# Changing a minibinder against a DegP-like PDZ domain

The target was the PDZ domain of the probable periplasmic serine endoprotease DegP-like from Buchnera aphidicola subsp. Baizongia pistaciae.

Target sequence: IVELKQKIQSKIDSSVLCKLISGASLSNFRIHGQNKGICVNYVNNGTPAYRTGLRKNDIIFEVNKYQVSSLSNFQKVLKTKPLILVLHVKRGN

Starting binder: MSEEEEPYRFIFMIAEKDGKLYTLEIERDEEKGERALKKIDEELKDGEYNLYIIVGFAKNEKTAKKKRREALKKYDEKLYEKYFKEEEEQ

Here is the predicted structure of the unmutated complex.
Amino acid sequence: IVELKQKIQSKIDSSVLCKLISGASLSNFRIHGQNKGICVNYVNNGTPAYRTGLRKNDIIFEVNKYQVSSLSNFQKVLKTKPLILVLHVKRGN
Amino acid sequence: MSEEEEPYRFIFMIAEKDGKLYTLEIERDEEKGERALKKIDEELKDGEYNLYIIVGFAKNEKTAKKKRREALKKYDEKLYEKYFKEEEEQ
């Protein structure tokens, strides 16, 4: 039960990906060694990401109808420079 | 043409759990937005729920509402119809 979360995975600042959601630390979310989405590690106060309502432990798994399972996927989608982002997020408390 | 500044950043959020929708506009009043997010979290704290965050830039509020509607429709036409039907019936 302890090691489902990736603890050593690379982290990136969301500003590298997209100005609209800058200010969050993102990493791959893995289940049983497979990438299943993007985990929000933390969100800096006063940033675009914070203002969109992203929170720690959110899982992003779709962006603009494209399924995203990894940071690489996410980056590829954002490379098209969409003017509007629709983020589909799973949140649990 | 994508970096064109638009002075009005808009954020719309739809929370969904078990088919029930909760919507939130978080555009200019960050304190209102934080309060509304806390309220949604409190109502939905037992379990997981879906959150759809629509974020972009617009020239003004009227344009932002149009962009939100178009983006949601393009993303998921069924969610678009459910969201706007409920909005109109309120």

All structures and binding changes here are computational predictions, not experimental observations.

## Step 1: R9A + Y49H + I54K

In the starting binder, Arg9 rested on the target's Pro48, Tyr49 made a backbone hydrogen bond with its Arg91, and Ile54 lay against its Val86. Replacing them was computed to be strongly unfavorable. The binder shifted, Ala9 lost contact, His49 lost the backbone bond and Lys54 left Val86. Any of these losses could have mattered, and the starting design remained the parent.

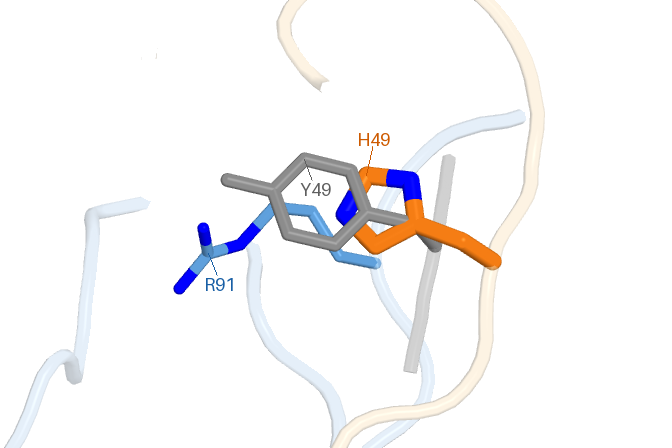
Y49H beside target Arg91, with the old binder overlaid on the new pose, the old side chain gray, the new one orange and target residues blue. These views use one predicted model apiece and draw its polar contacts as dashes; only those that persist from model to model count as bonds in the text.

## Step 2: E30Q + L37H + K45S

The binder's Glu30 formed a salt bridge with target Arg51, Leu37 touched target Gly53, and Lys45 grazed target Asn93. Predicted binding was essentially unchanged, so the parent stayed. Gln30 still leaned on Arg51, while His37 also reached target Arg55. The salt bridge appeared dispensable, unless the added contact made up for it.

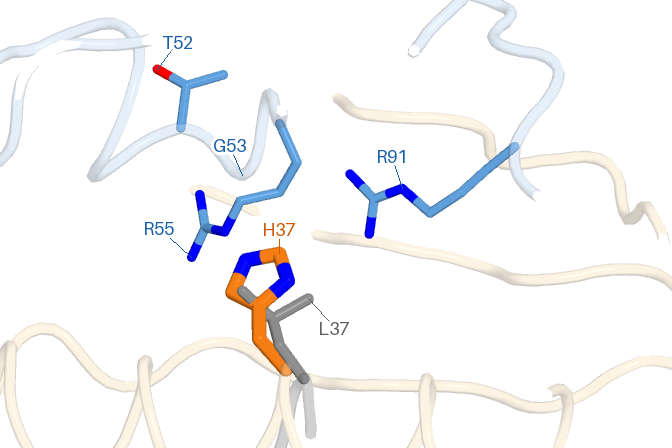
L37H near target Gly53 and Arg55.

## Step 3: E48D + Y49Q + I53Q

On the binder's third strand, Glu48 touched target Lys90 and Gly92, Tyr49 paired with target Arg91, and Ile53 nestled against target Thr52 and Leu54. The combination was computed to be unfavorable and was dropped. Gln49 and Gln53 kept their backbone bonds, but the shorter Asp48 made only faint contact. Although Gln53 bonded to the backbone of target Gly53, a polar amide may have suited this greasy spot poorly.

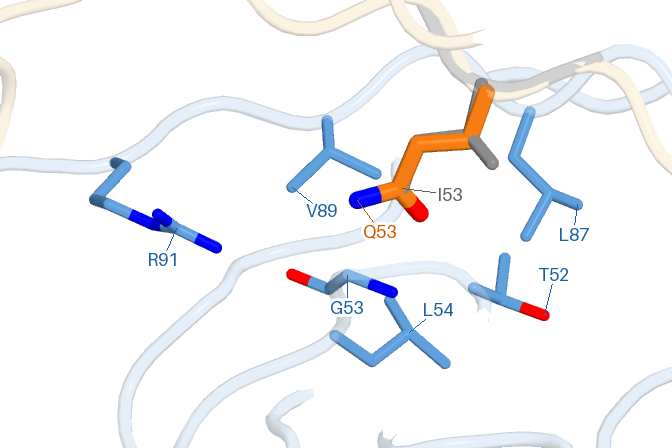
I53Q among target Thr52, Gly53, Leu54 and Leu87.

## Step 4: E34Y + L51F + G56W

Binder Glu34 hydrogen-bonded to target Tyr50, Leu51 sat against target Val89 and Arg91, and Gly56 skimmed target Leu20 and Leu83. This trio was rejected, having been computed to be highly unfavorable. Tyr34 lost the hydrogen bond, Phe51 kept the old contacts, and Trp56 took up a place against target Ile84, which binder Phe10 no longer touched. The added bulk may have crowded the interface.

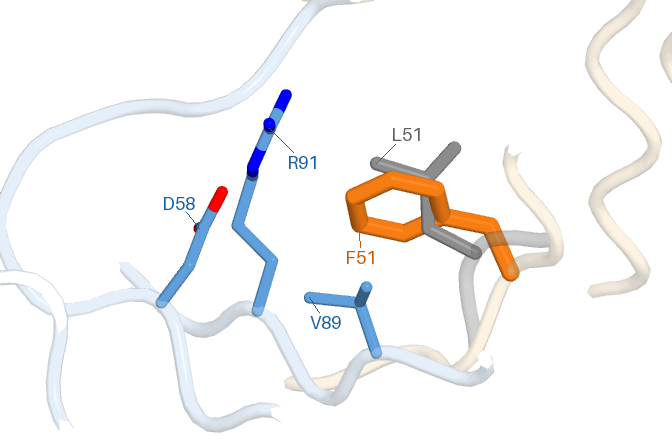
L51F beside target Val89 and Arg91.

## Step 5: E3L + K38Y + Y75L

Binder Glu3 and Lys38 had no lasting target contact, whereas Tyr75 hydrogen-bonded to the target's Glu62 and His88 and covered its Asn64, Lys65 and Val86. The result was computed to be unfavorable, leaving the parent in place. Tyr38 gained a bond to target Arg55, while Leu75 kept the packing without the hydrogen bonds. Losing the aromatic ring was one possible cost.

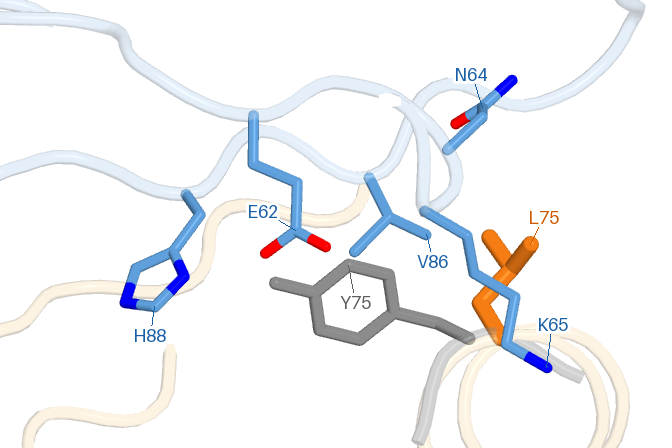
Y75L amid target Glu62, Asn64, Lys65, Val86 and His88.

## Step 6: E34N + E48I + Y49F

These changes replaced binder Glu34, bonded to target Tyr50, along with Glu48 and Tyr49, which lay along target Lys90 to Gly92. The prediction hardly moved, and the parent was retained. Asn34 drew away from Tyr50, but Ile48 reached target Phe61, and Phe49 made its backbone bond with target Val89 instead of Arg91. New nonpolar contact may have balanced the lost polar bonds.

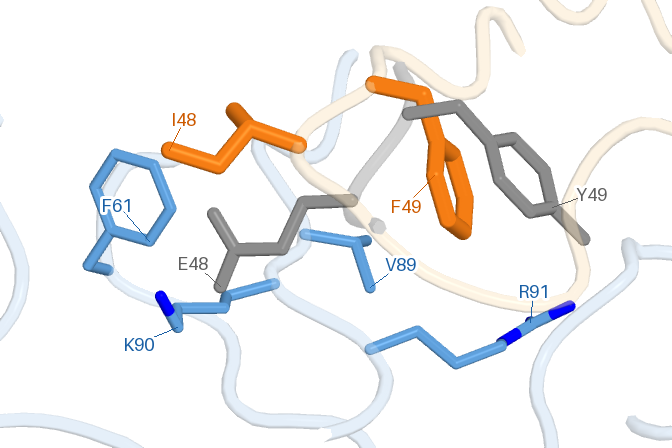
Y49F and E48I near target Phe61, Val89, Lys90 and Arg91, with the old binder overlaid.

## Step 7: E30K + Y52E + I53L

In the parent, Glu30 paired with target Arg51, Tyr52 bonded to target His88, and Ile53 touched target Thr52 and Leu54. The changes were computed to be unfavorable and were not kept. Glu52 and Leu53 preserved the old contacts, while Lys30 had little contact with Arg51. Since isoleucine and tyrosine favor strands more than their replacements do, the binding strand may have become less well shaped.

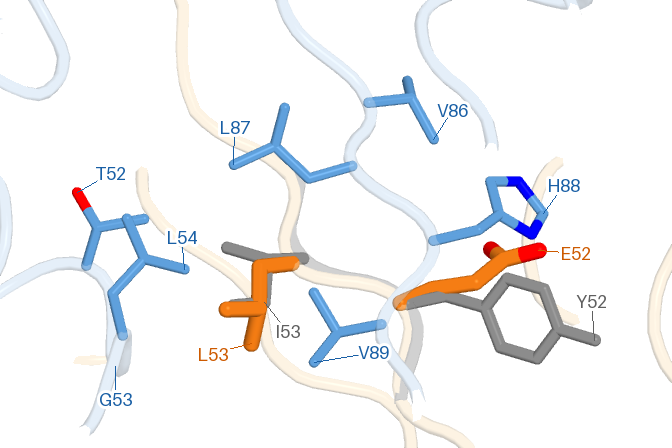
I53L and Y52E against target Thr52, Leu54, Leu87 and His88.

## Step 8: D41Q + K45L + A71M

Binder Asp41 made a salt bridge with target Arg91, Lys45 brushed target Asn93, and Ala71 touched target Ile84. This set was computed to be unfavorable, so the parent stood. Met71 extended to target Val86 and the backbone of Leu45 bonded to Asn93, but neutral Gln41 gave up the salt bridge. That charge pair may have been worth more than the gains.

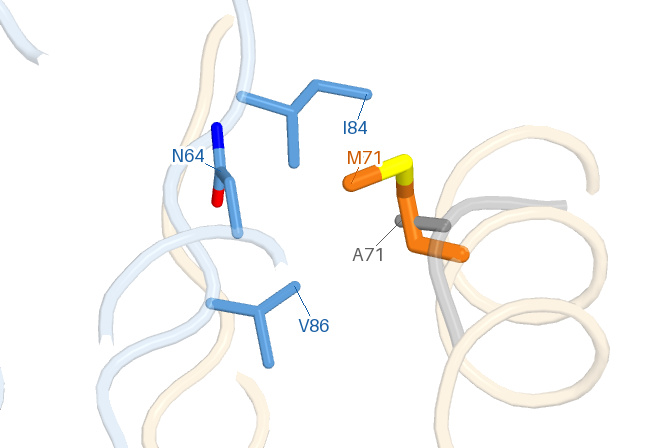
A71M near target Ile84 and Val86.

## Step 9: T23F + V55A + E77K

Binder Thr23 and Glu77 made no sustained contact, while Val55 fitted among target Leu20, Thr52 and Leu85. The variant came out about level in the prediction and was not adopted. Ala55 lost the side-chain packing but kept the backbone bond to Leu85. New contacts elsewhere, including binder Met13 with target Gly53, may have compensated.

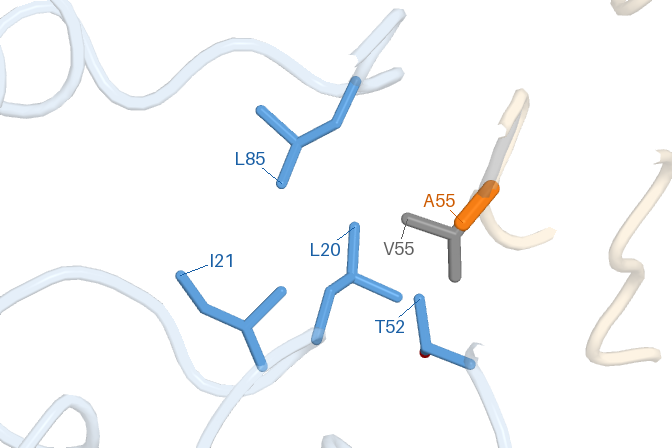
V55A facing target Leu20, Thr52 and Leu85.

## Step 10: S2E + E3R + Y52P

Ser2 and Glu3, at the binder's tip, were clear of the target, and Tyr52 hydrogen-bonded to target His88. Together the changes were computed to be unfavorable and were discarded. The tip stayed free. Pro52 touched His88 without bonding to it, and binder Asn50 lost its bonds to target His88 and Lys90. Proline lacks a backbone NH and probably distorted the strand.

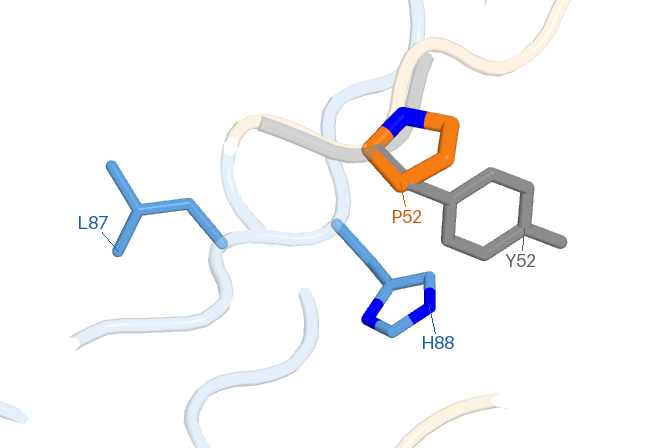
Y52P beside target Leu87 and His88.

## Step 11: E30R + K45R + Y75F

Here the binder positions were Glu30, paired with target Arg51, Lys45, near target Asn93, and Tyr75, bonded to target Glu62 and His88. The computed effect was neutral, and the parent carried on. Arg30 lay against target Tyr50 and Arg51 despite the like charge, and Arg45 made a backbone bond to Asn93. Phe75 retained the packing, suggesting that the tyrosine hydroxyl was not essential.

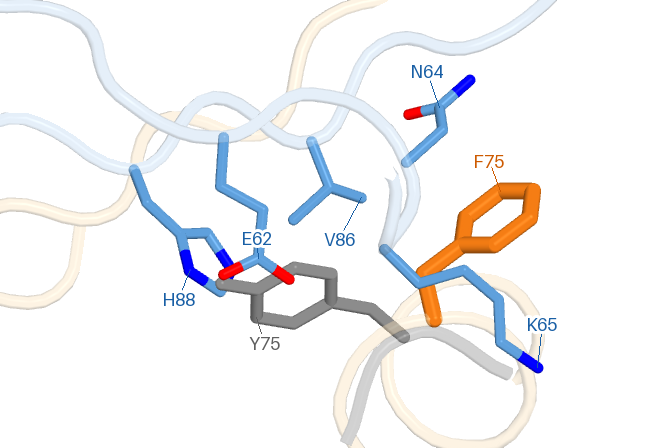
Y75F amid target Glu62, Asn64, Lys65, Val86 and His88.

## Step 12: F10L + I26Y + V55W

Binder Phe10 rested on target Ile84, Ile26 grazed target Arg51, and Val55 paired with target Leu85. Their replacement was computed to be unfavorable and went no further. Tyr26 bonded to Arg51, but Leu10 lost contact and the binder shifted. Trp55 reached target Cys18 and made its backbone bond with target Leu83 instead, as though it was too large for the original alignment.

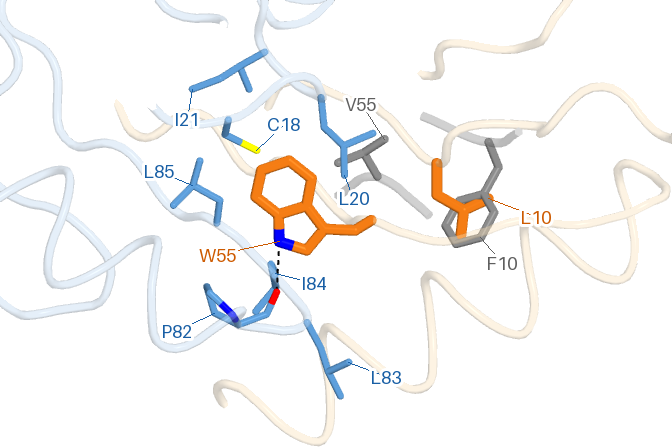
V55W and F10L near target Cys18, Leu20, Leu83, Ile84 and Leu85, with the old binder overlaid.

## Step 13: F10Y + E48L + V55A

The parent's Phe10 touched target Ile84, Glu48 lay by target Lys90, and Val55 paired with target Leu85. This variant was computed to be unfavorable and was set aside. Leu48 reached target Phe61, but Tyr10 lost contact and Ala55 lost its backbone bond. V55A had been tolerated in step 9, so the cost probably depended on its companions, perhaps the change to Phe10.

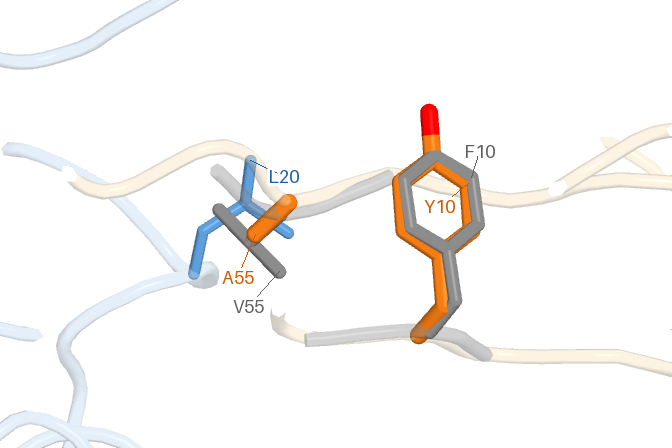
V55A and F10Y with target Leu20, the old binder overlaid.

## Step 14: D41R + L51M + K74P

Binder Asp41 and Leu51 both met target Arg91, the former through a salt bridge, and Lys74 brushed target Lys65. The changes were computed to be unfavorable, and the parent held. Met51 kept the leucine's contacts, but Arg41 put a positive charge near target Arg55 and Arg91. Repulsion was a likely cost, though Pro74 could also have strained the binder's second helix.

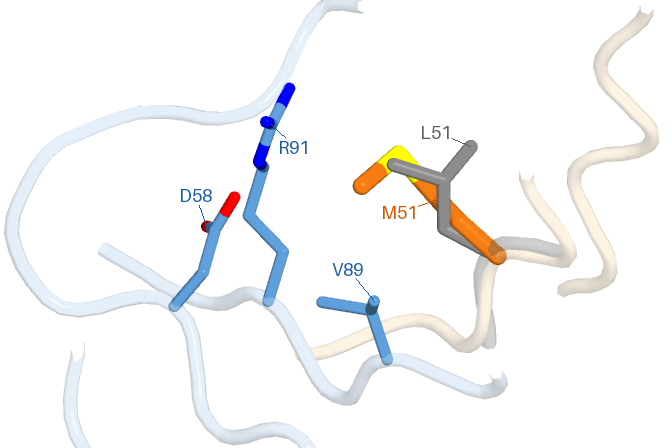
L51M beside target Val89 and Arg91.

## Step 15: L21H + D46G + D76E

Binder Leu21, on the second strand, and the loop residues Asp46 and Asp76 had no lasting contact with the target. Changing them was computed to be favorable, and this design became the parent. The contacts did not explain why. His21 stayed clear, Gly46 only grazed target Asn93, and Glu76 approached the like-charged target Glu62, which lost its bond to binder Tyr75.

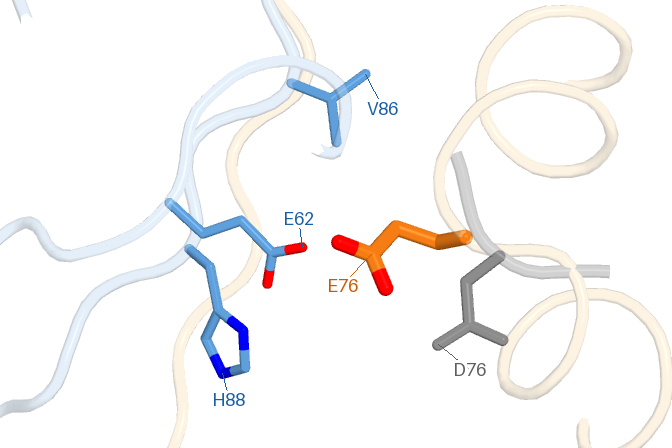
D76E near target Glu62, Val86 and His88.

## Step 16: I11T + M13L + N50D

In the new parent, Ile11 touched target Arg51 and Thr52, Met13 touched target Gly53, and Asn50 hydrogen-bonded to target His88 and Lys90. The set was computed to be favorable and was carried forward as the parent. Thr11 and Leu13 made less contact, but Asp50 kept the His88 bond and formed a salt bridge with Lys90. That charge pair was the likeliest source of the gain, although it was never tested alone.

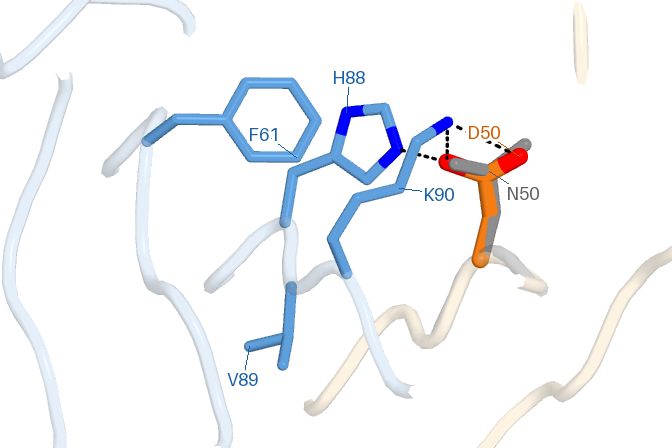
N50D beside target His88 and Lys90.

## Step 17: I26Y + R28A + I54L

Binder Ile26 now leaned on target Arg51, Arg28 had no regular partner, and Ile54 touched target Val86. Predicted binding stayed much the same, as did the parent. Tyr26 loosened from Arg51, while binder Thr11 gained a bond to that residue's backbone. Leu54 kept the Val86 contact, which suggested that a similar hydrophobic side chain could serve there.

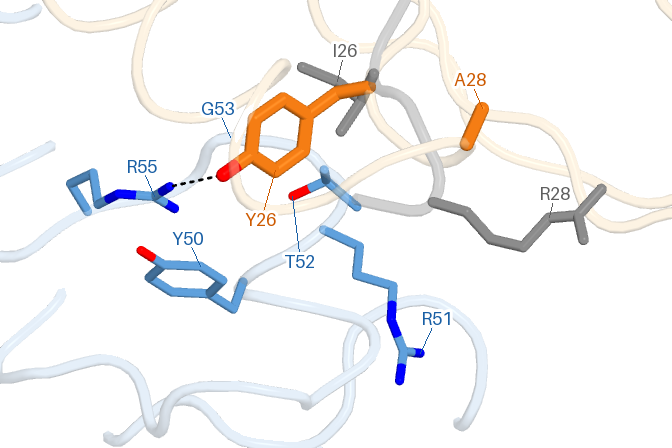
I26Y and R28A near target Tyr50, Arg51 and Arg55.

## Step 18: R9V + Y52F + Y75F

The parent's Arg9 bonded to the backbones of target Leu20 and Pro48, Tyr52 bonded to target His88, and Tyr75 covered target Asn64, Lys65 and Val86. These substitutions were computed to be strongly unfavorable and were rejected. Val9 and Phe52 lost the hydrogen bonds, Phe75 largely withdrew, and binder Asp41 lost its salt bridge. With Y75F tolerated in step 11, the changes at 9 and 52 were the stronger suspects.

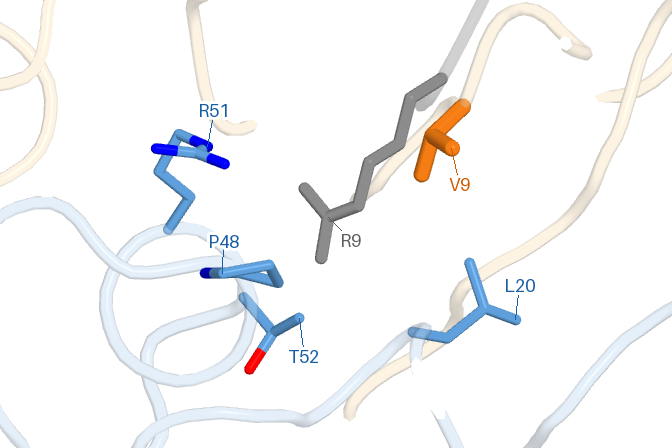
R9V near target Leu20, Pro48 and Arg51.

## Step 19: G46K + D50P + G56A

Binder Gly46 grazed target Asn93, Asp50 held target His88 and Lys90, and Gly56 skimmed target Leu20, Leu83 and Ile84. The outcome was computed to be very unfavorable, so the parent stayed. Pro50 lost both the hydrogen bond and the salt bridge, and binder Val55 came away from target Leu20 and Leu85. Proline probably disturbed the strand, and even alanine may have been too large at 56.

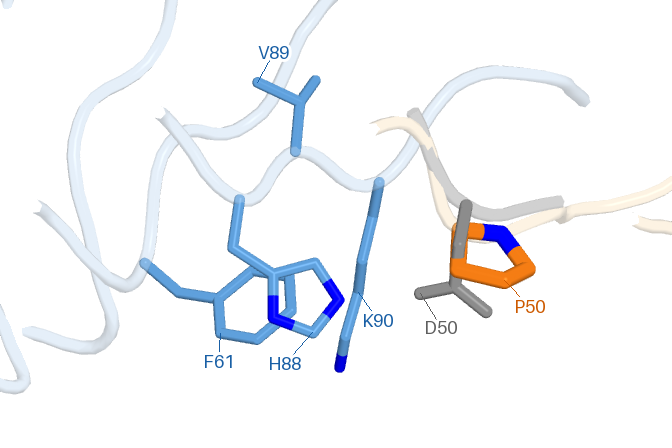
D50P beside target His88, Val89 and Lys90.

## The final design

The best design came from step 16. It carried L21H + D46G + D76E and I11T + M13L + N50D, and was predicted to bind better than the start, with a confidently modelled interface.

Final binder: MSEEEEPYRFTFLIAEKDGKHYTLEIERDEEKGERALKKIDEELKGGEYDLYIIVGFAKNEKTAKKKRREALKKYEEKLYEKYFKEEEEQ

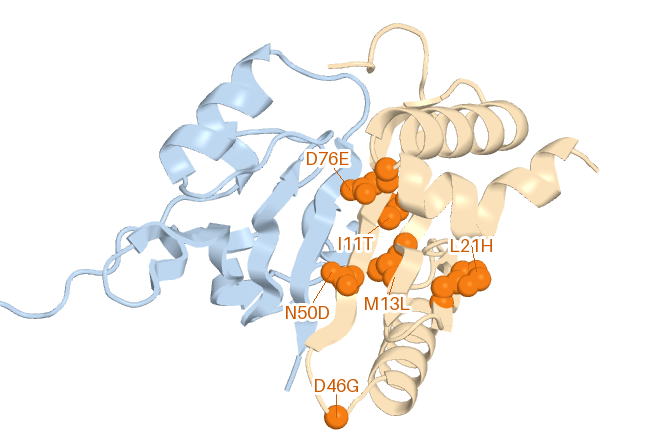
The final complex, with the target pale blue, the binder pale orange and side chains that differ from the start as orange spheres.

## What this target wants

The predictions favored a binder strand running along target Leu85 to Arg91, held by backbone bonds from binder positions 49, 51, 53 and 55. The best design had hydrophobic side chains at 51, 53, 54 and 55, tyrosine at 52 against target His88, and aromatic rings at 10 and 75. Acids at 41 and 50 were favored opposite target Arg91 and Lys90, as was arginine at 9, reaching the target backbone. Binder positions 30 and 45 seemed more forgiving.

Because changes always came in groups, each warning is an inference. The predictions argued against proline in the binding strand, a polar residue at 53, lysine at 54, tryptophan at 55 and anything larger than glycine at 56. They also disfavored giving up the binder's Arg9, Phe10 or Asp41.